# Side-chain changes in a minibinder against a fungal SP-RING-type protein

The starting design is a 63-residue minibinder that lays two helices against a helical surface of an SP-RING-type domain-containing protein from Psathyrellaceae.

Target: MIQDIASALADNVDEEAAREPIESLDSVMRELIDLSTEMISHKEVIDDIRQKLVQGQKIDNALDRYMSGVEAKKEEYQKKTTRQKYAKSDAYIEFRSSIWNAQKPGQPMPPLTTFIEKEDGDDSDDDDLEIGGQTQDFKCPITLTILIDPLTSRLCGHSYDAAAIRSMLGRGSKACPAAGCKKMIAISDCLPNEDLAKKAKNHKRRLERQEEEAHSDVDEVIE

Starting design: MDEAEEEFIEELESAAKAAKKRLLSSAESGDEGDLRRSVSEARRQFERAHAEAMSDYLRAELS

Co-folded model of the target and the binder:
């Protein structure tokens, strides 16, 4: 739900933007993640009540049960550290990686924990949340065309056109074709990425619209 | 799933979709102050819509 918003926020960051505006937008992104988590918690509490009713259980004072359940989930979330809340959020990952790729194309992004201050309770051996140098132009590094049916490597985070990466890898393991990436990948490591497919499709439509406008010479207007 | 459950899910989905649309529009404008207000308003609107939809659902299922 909120990954589209994360992309829009990142698109408003200039390639040369100072860090203060980026950190201000980071604060907004964290608020959006909090809101999304709250919406999910409400749904989870409702699903639990609905499941019990389908099973034939009777529930007295269901509104109080709902409100208590939501409050309990809210308190559980508020006990989490900042890294626990945001470092593994797909929306936060997309926000930071989109800005990084725009500002430092071709350079691998550092772990997401670099952007989030460590707090009490954080694991001292946090996993590296490396995001490969995925470009904002949504192009497959093999075909150099806009992605249509992308597969994303779970090992390095790069994305490829499904037919191209399948053909390149076959049954074996080879180095990721993205520039500067040396991660060895196999087709079993490459998973469908519908969110990227939607973004690439929208990007393609915008480019086609721009080409039509640029191609449109002025036809004579009849007065 | 009965009619009350369908109505609840539809109301929740509608509220989430409306919040997303407003937030996306604010994000595309690039105005941080407007965006922060839109986030706060989206949270309030979602919480209210969710509470109202849940109240209607529970009354229908338990009456």
């Amino acid at each position: 739900m909120i990954q589209d918003i994360a992309s829009a926020l990142a698109d408003n960051v200039d390639e040369e933007a100072a860090r203060e505006p980026i950190e201000s937008l980071d604060s907004v992104m964290r608020e959006l993640i909090d809101l999304s988590t709250e919406m999910i918690s409400h749904k989870e509490v409702i699903d639990d009540i609905r499941q019990k009713l389908v099973q034939g259980q009777k529930i007295d004072n269901a509104l109080d049960r709902y409100m208590s359940g939501v409050e309990a989930k809210k308190e559980e979330y508020q006990k989490k550290t900042t890294r626990q809340k945001y470092a593994k959020s797909d929306a936060y990952i997309e926000f930071r990686s989109s800005i990084w790729n725009a500002q430092k194309p071709g350079q691998p992004m550092p772990p997401l924990t670099t952007f989030i201050e460590k707090e009490d309770g954080d694991d001292s051996d946090d996993d590296d949340l490396e995001i490969g140098g995925q470009t904002q132009d949504f192009k497959c590094p093999i075909t150099l065309t806009i992605l249509i049916d992308p597969l994303t490597s779970r090992l390095c985070g790069h994305s490829y056109d499904a037919a191209a990466i399948r053909s390149m890898l076959g049954r074996g393991s080879k180095a990721c074709p993205a520039a500067g990436c040396k991660k060895m990948i196999a087709i079993s490591d490459c998973l469908p990425n519908e969110d990227l497919a939607k973004k690439a499709k929208n990007h393609k439509r915008r480019l086609e619209r721009q080409e039509e406008e640029a191609h449109s010479d002025v036809d004579e207007v009849i007065e | 799933m009965d009619e009350a459950e369908e109505e609840f899910i539809e109301e929740l989905e509608s509220a989430a979709k409306a919040a997303k649309k407003r937030l996306l529009s604010s994000a595309e404008s690039g105005d941080e102050g407007d965006l922060r207000r839109s986030v706060s308003e989206a949270r309030r609107q979602f919480e209210r819509a969710h509470a109202e939809a849940m109240s209607d659902y529970l009354r229908a299922e338990l009456s």

On the binder's first helix, E5 and F8 rest on target R50 and I46, K20 forms a salt bridge with target D4, and L23, L24 and A27 cover a patch around target I5 and L9. On the second, R36 and R43 pair with target E31 and E38, F46 and H50 meet target H42, and M54 and L58 reach target Y66 and L63.

All structures and outcomes here are computed predictions, not laboratory measurements. Each variant is built on and compared with the current lead, initially the starting design.

## The central surface and its flanks

The first variant combines K17V, A19R and F46Y. Neither K17 nor A19 has a steady target contact, while F46 lies against target M39 and H42. The combination is predicted to improve binding and becomes the current lead. Y46 keeps the ring's packing and adds a hydrogen bond to target H42, R19 grazes target M39, and V17 makes no lasting contact. The hydrogen bond is a plausible contributor, although the three mutations cannot be separated.

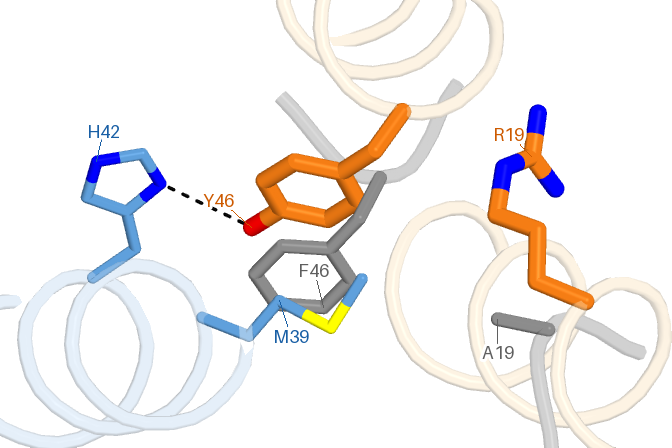
F46Y and A19R beside target M39 and H42, with old side chains in gray, new ones in orange and target residues in blue. Only one of the repeated predictions is pictured each time, with dashes for its possible hydrogen bonds; the text follows the consensus of the predictions, so the two can differ.

K20F and E28D alter a lysine paired with target D4 and a glutamate that only brushes target A8 and N12. This variant ranks far lower, and no reliable binding arrangement emerges. Phenylalanine cannot form the salt bridge, a likely cost, though E28D may also contribute.

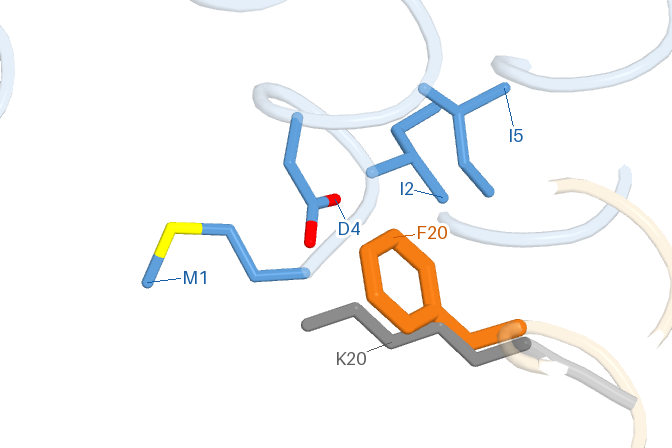
K20F near target M1, I2, D4 and I5, with the variant superimposed on the earlier design's pose.

E5Q neutralizes a side chain lightly touching target L53, and the accompanying L35Y replaces a leucine seated on target L9 and V28. The predicted effect is negative. Y35 meets the same partners and Q5 skims target L53 and A62, but binder L23 loses its packing on target I5. A large, polar-tipped ring may fit this aliphatic patch poorly, or the lost charge may matter.

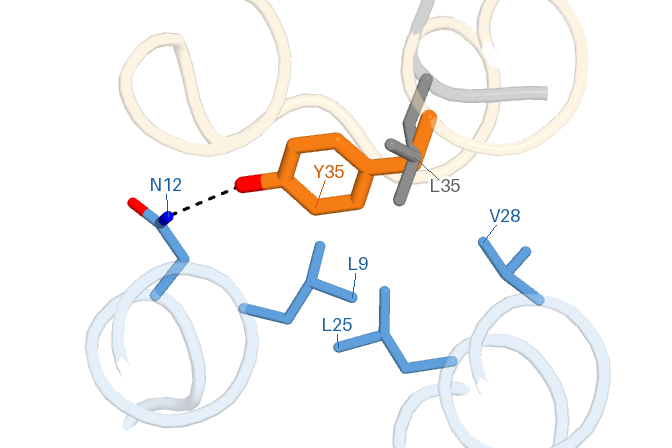
L35Y among target L9, N12, L25 and V28.

In the pair E13D and M54L, the original glutamate makes only glancing contact with target K43, and the methionine rests on target M67. The variant is predicted to bind more tightly, and both mutations are carried forward. D13 forms a salt bridge with target K43, while L54 covers target Y66 as well as M67. A better-placed carboxylate, a snugger hydrophobic fit or both could explain the gain.

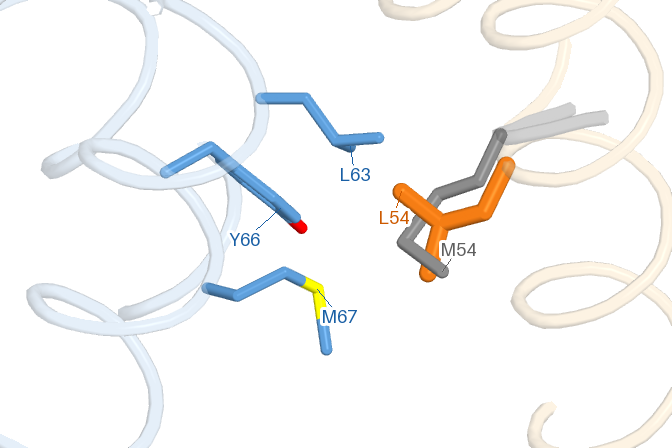
M54L beside target L63, Y66 and M67.

A16I enlarges an alanine just within reach of target M39, while L35M exchanges the leucine on target L9 and V28. Together they are predicted to be helpful, giving a new lead. I16 packs against target M1 and M39, M35 retains the leucine's partners, and binder E28 gains a backbone hydrogen bond to target N12. Isoleucine probably fills space that alanine leaves empty, but its share of the benefit is unknown.

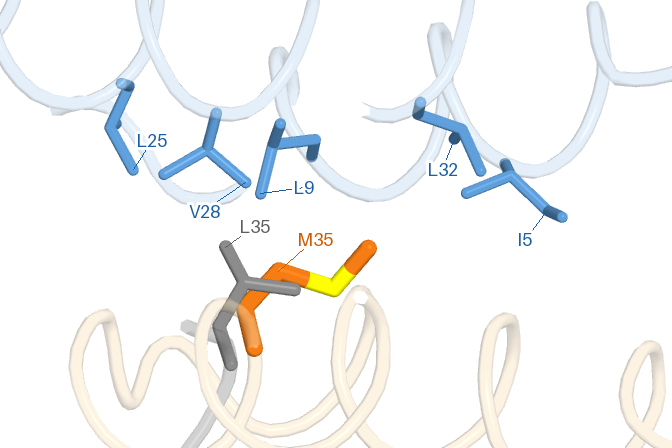
L35M among target I5, L9, L25, V28 and L32.

## The binder's termini

E5K reverses the charge of a residue at the fringe of target L53 and A62. It is predicted to impair binding severely. K5 packs on both residues and hydrogen-bonds to the backbone of target I59, but the binder shifts. Binder F8 leaves target I46, L23 leaves target I5, and the salt bridge from K20 to target D4 breaks. A positive charge near target R50 may encourage the move, and the new contacts apparently do not repay those lost.

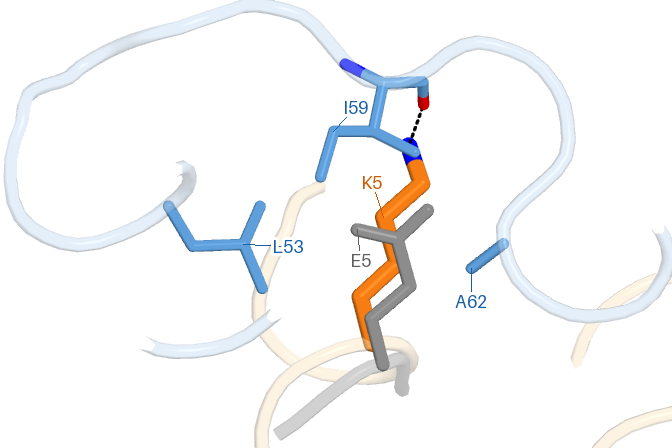
E5K near target L53, I59 and A62, with the old binder superimposed on the new pose.

Near the other terminus, E61Q removes the charge from a residue with no steady target contact. The variant ranks higher and takes over as the current lead. Q61 also stays clear of the target, although binder E5 now packs on target L53, and binder L12 and I16 on target K43. Any effect seems indirect, and the contacts do not reveal its cause.

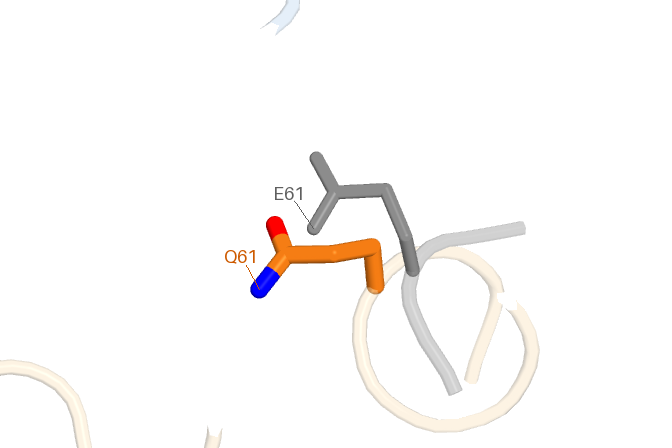
E61Q, with no target residue close enough to be drawn.

## Packing around target M39, K43 and Y66

L12Q places an amide where leucine lies against target H42 and K43. The predicted effect is strongly negative, and the binder has no dependable placement. Because this mutation stands alone, it points directly to position 12. Leucine likely shields the histidine ring and the lysine's hydrocarbon stem in a way that polar glutamine cannot.

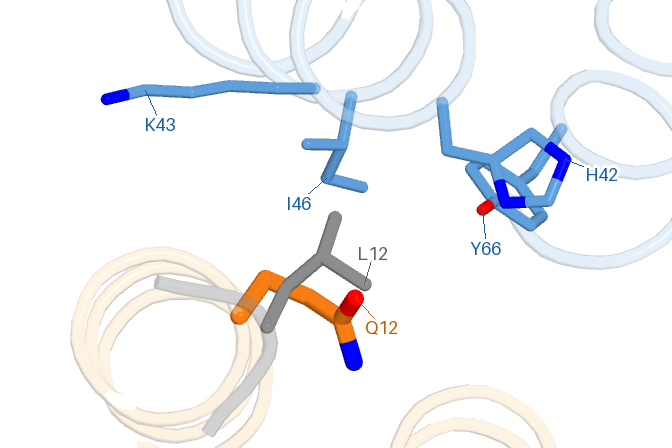
L12Q near target H42, K43, I46 and Y66, with the variant overlaid on the earlier design's pose.

I16V and K20V shorten two side chains on the first helix. I16 touches target M1, M39 and K43, while K20 bonds to the backbone of target M1 and pairs with target D4. Binding is predicted to be much weaker, with the complex left poorly defined. Valine offers less packing surface at 16 and no charge at 20, and it is also a modest helix former. Any of these could be responsible.

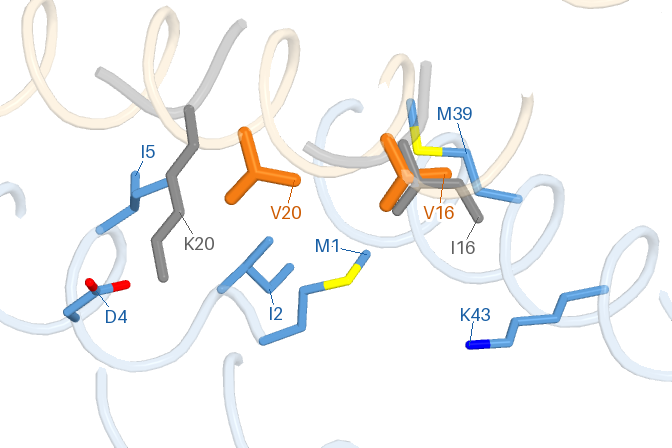
I16V and K20V near target M1, I2, D4, I5, M39 and K43, with the variant overlaid on the earlier design's pose.

L54Y introduces an aromatic ring in place of the leucine on target Y66 and M67. This single mutation is predicted to be very harmful. Y54 contacts target L63 and M67, and distant contacts disappear, including binder E5 with target L53 and binder L12 with target K43. The ring may be too bulky to let the rest of the binder settle.

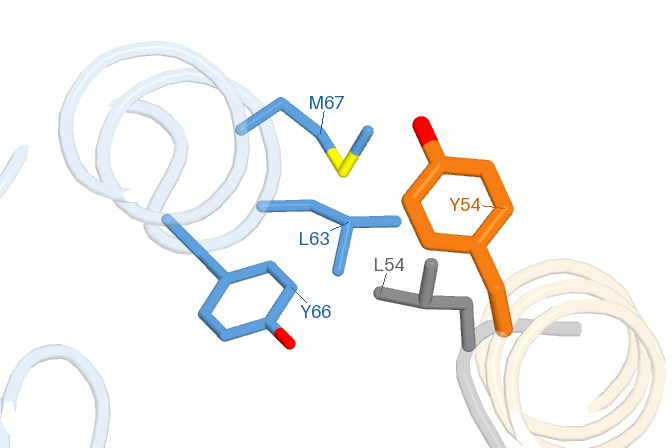
L54Y beside target L63, Y66 and M67.

## The stretch from target H42 to R50

The next variant carries I9F and Y46F. I9 sits on target I46 and R50, and binder Y46 packs on target M39 and H42, hydrogen-bonding to the latter. It ranks far below the current lead. F9 contacts target I46, I49 and Y66, F46 keeps its packing without the hydrogen bond, and binder L12 comes away from target H42 and K43. Crowding at 9 and the missing hydroxyl at 46 are both plausible causes.

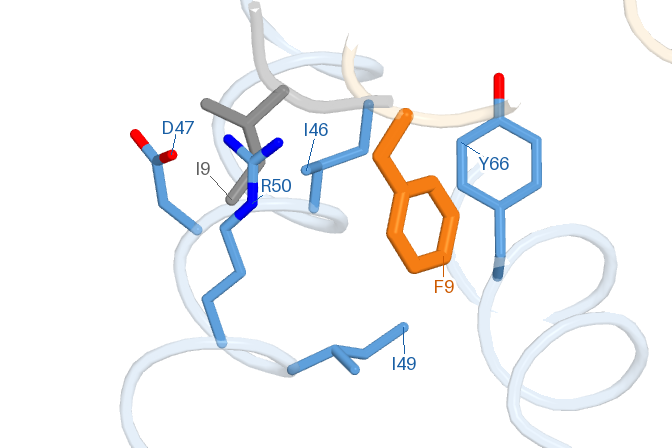
I9F among target I46, D47, I49, R50 and Y66.

I9R and Y46I revisit the same isoleucine on target I46 and R50 and the same tyrosine on target M39 and H42. The pair is predicted to impair binding greatly, and no trustworthy pose results. Arginine would bring positive charge close to target R50, while isoleucine lacks both the tyrosine's ring and its hydroxyl. Either change might suffice.

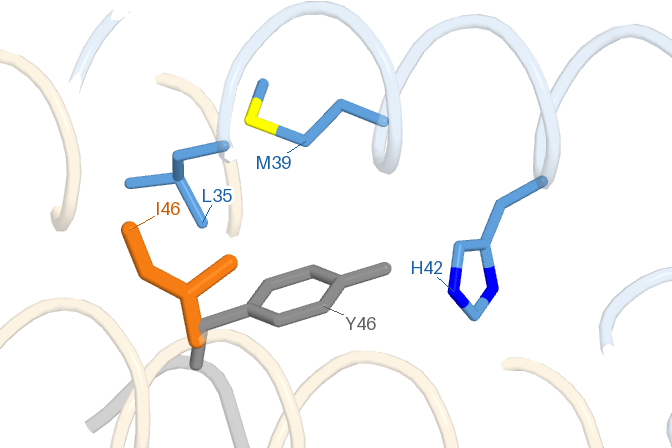
Y46I near target L35, M39 and H42.

F8A is also tested with Y46I, removing the ring on target I46 and Y66 along with the one on target M39 and H42. The variant is predicted to bind far more weakly, and its position on the target is uncertain. Losing two broad side chains probably hollows out the interface. Since Y46I never appears alone, its individual cost remains unresolved.

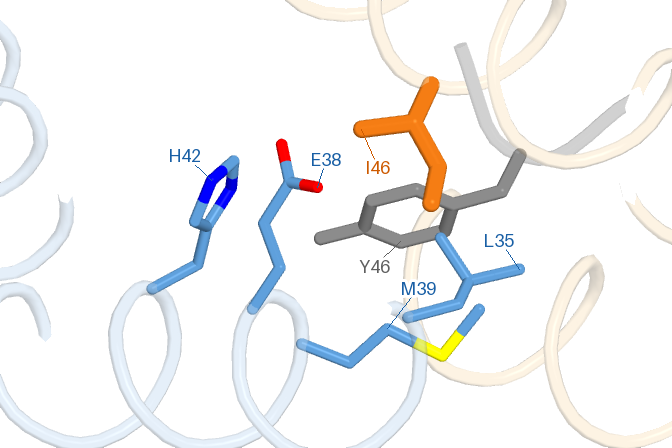
Y46I beside target L35, E38, M39 and H42.

## The hydrophobic patches near target I5 and L63

L23R and L58F replace leucines that lie on target I5 and L32 and on target L63, respectively. Their predicted effect is sharply negative, with no convincing docked arrangement. Burying arginine among nonpolar side chains is usually costly, which makes L23R a reasonable suspect, but the larger ring at 58 could also interfere.

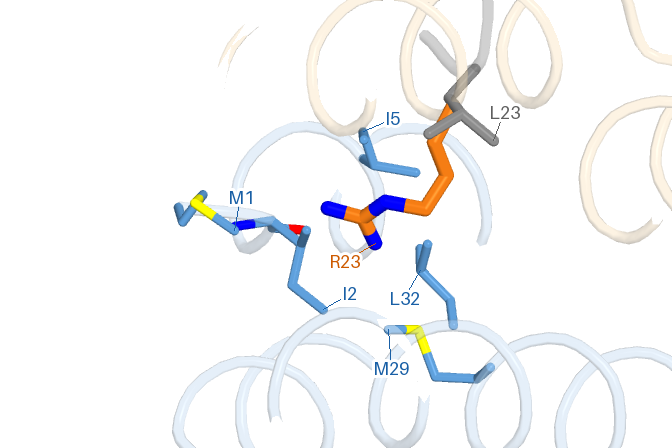
L23R near target M1, I2, I5, M29 and L32, with the variant placed on the earlier design's pose.

D2S changes a loop residue without a steady target contact, and L54V trims the leucine on target Y66 and M67. This combination is predicted to improve binding and becomes the current lead. S2 brushes target R50 and V54, binder V54 packs only on target M67, and binder L24 regains contact with target D4. Position 54 apparently does not need to reach target Y66, although the contacts offer no clear explanation for the gain.

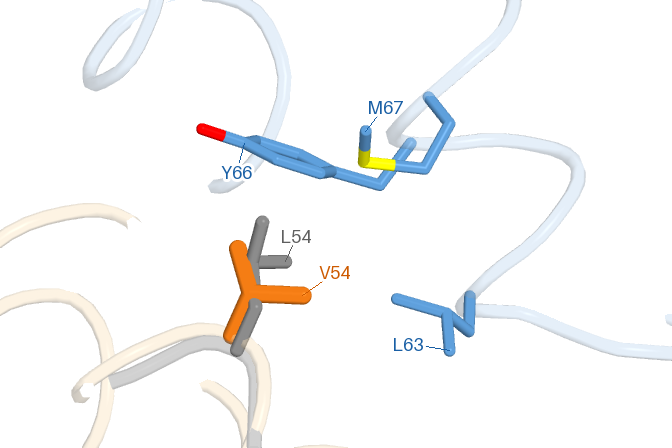
L54V beside target L63, Y66 and M67.

L23M and Y46W modify a leucine now only skimming target I5 and L32 and the tyrosine that lies on target M39 and bonds to H42. The variant ranks much lower. M23 meets target L32 and L35, while W46 spreads over target L35, M39 and H42 and hydrogen-bonds to target E38 instead. The binder moves, pulling its E5 and E6 off target R50. The larger indole may force this rearrangement, though methionine could share responsibility.

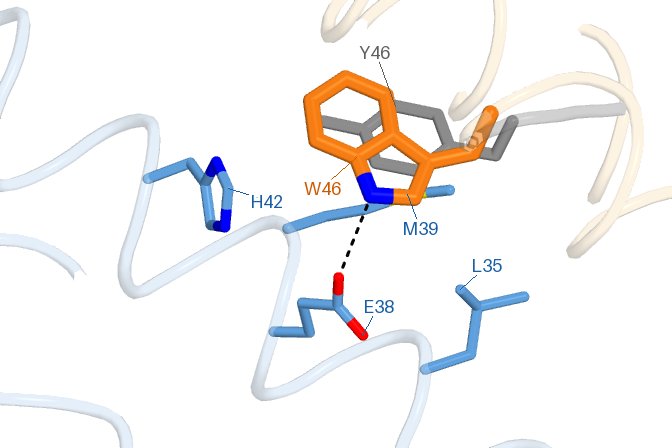
Y46W among target L35, E38, M39 and H42.

K20L replaces the lysine that engages target D4 and the backbone of target M1. On its own, it is predicted to be highly harmful. L20 settles on target S36 and M39 in a shifted pose, and binder E5 and E6 again leave target R50. Together with the phenylalanine and valine variants, this suggests that the lysine's polar bonds help hold the helix in register.

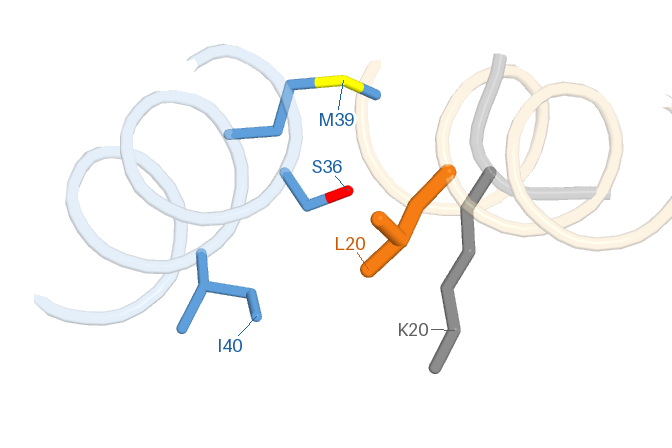
K20L near target S36, M39 and I40, with the old binder overlaid on the new pose.

## The resulting interface

The best design overall is the lead obtained with D2S and L54V. It ranks far above the starting design, has a confidently predicted interface, and carries D2S, E13D, A16I, K17V, A19R, L35M, F46Y, M54V and E61Q.

Final design: MSEAEEEFIEELDSAIVARKKRLLSSAESGDEGDMRRSVSEARRQYERAHAEAVSDYLRAQLS

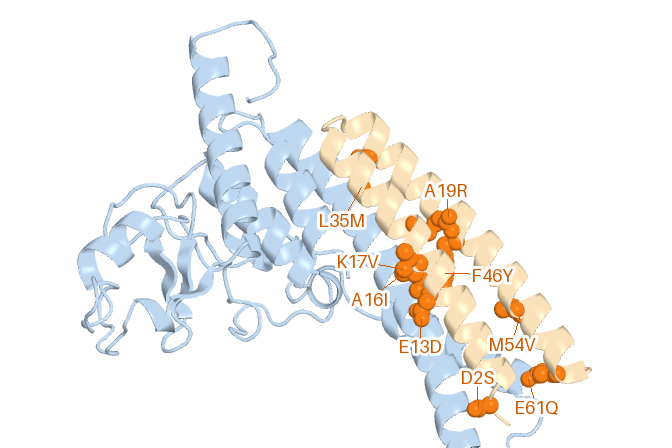
The whole final complex, with the target in pale blue, the binder in pale orange and side chains that differ from the start as orange spheres.

The predictions favor a hydrophobic center held in register by polar contacts. Single mutations give the clearest evidence, supporting leucine at binder position 12 against target H42 and K43, lysine at 20 beside target D4, and glutamate over lysine at 5 near target R50. At 54, leucine or valine suits target M67, whereas tyrosine does not.

Combined mutations give more tentative support to binder F8 and I9 on target I46, D13 opposite target K43, I16 on target M39, and Y46 with its hydrogen bond to target H42. They also favor aliphatic side chains at 23, 35 and 58. Binder R36 and R43 retain their salt bridges to target E31 and E38, but neither is tested.

The changes to avoid, by these predictions, are a polar residue at 12, a hydrophobic one at 20, positive charge at 5 and probably at 9 or 23, and larger rings in snug sites. Extra local contacts are poor compensation when a side chain displaces the rest of the binder.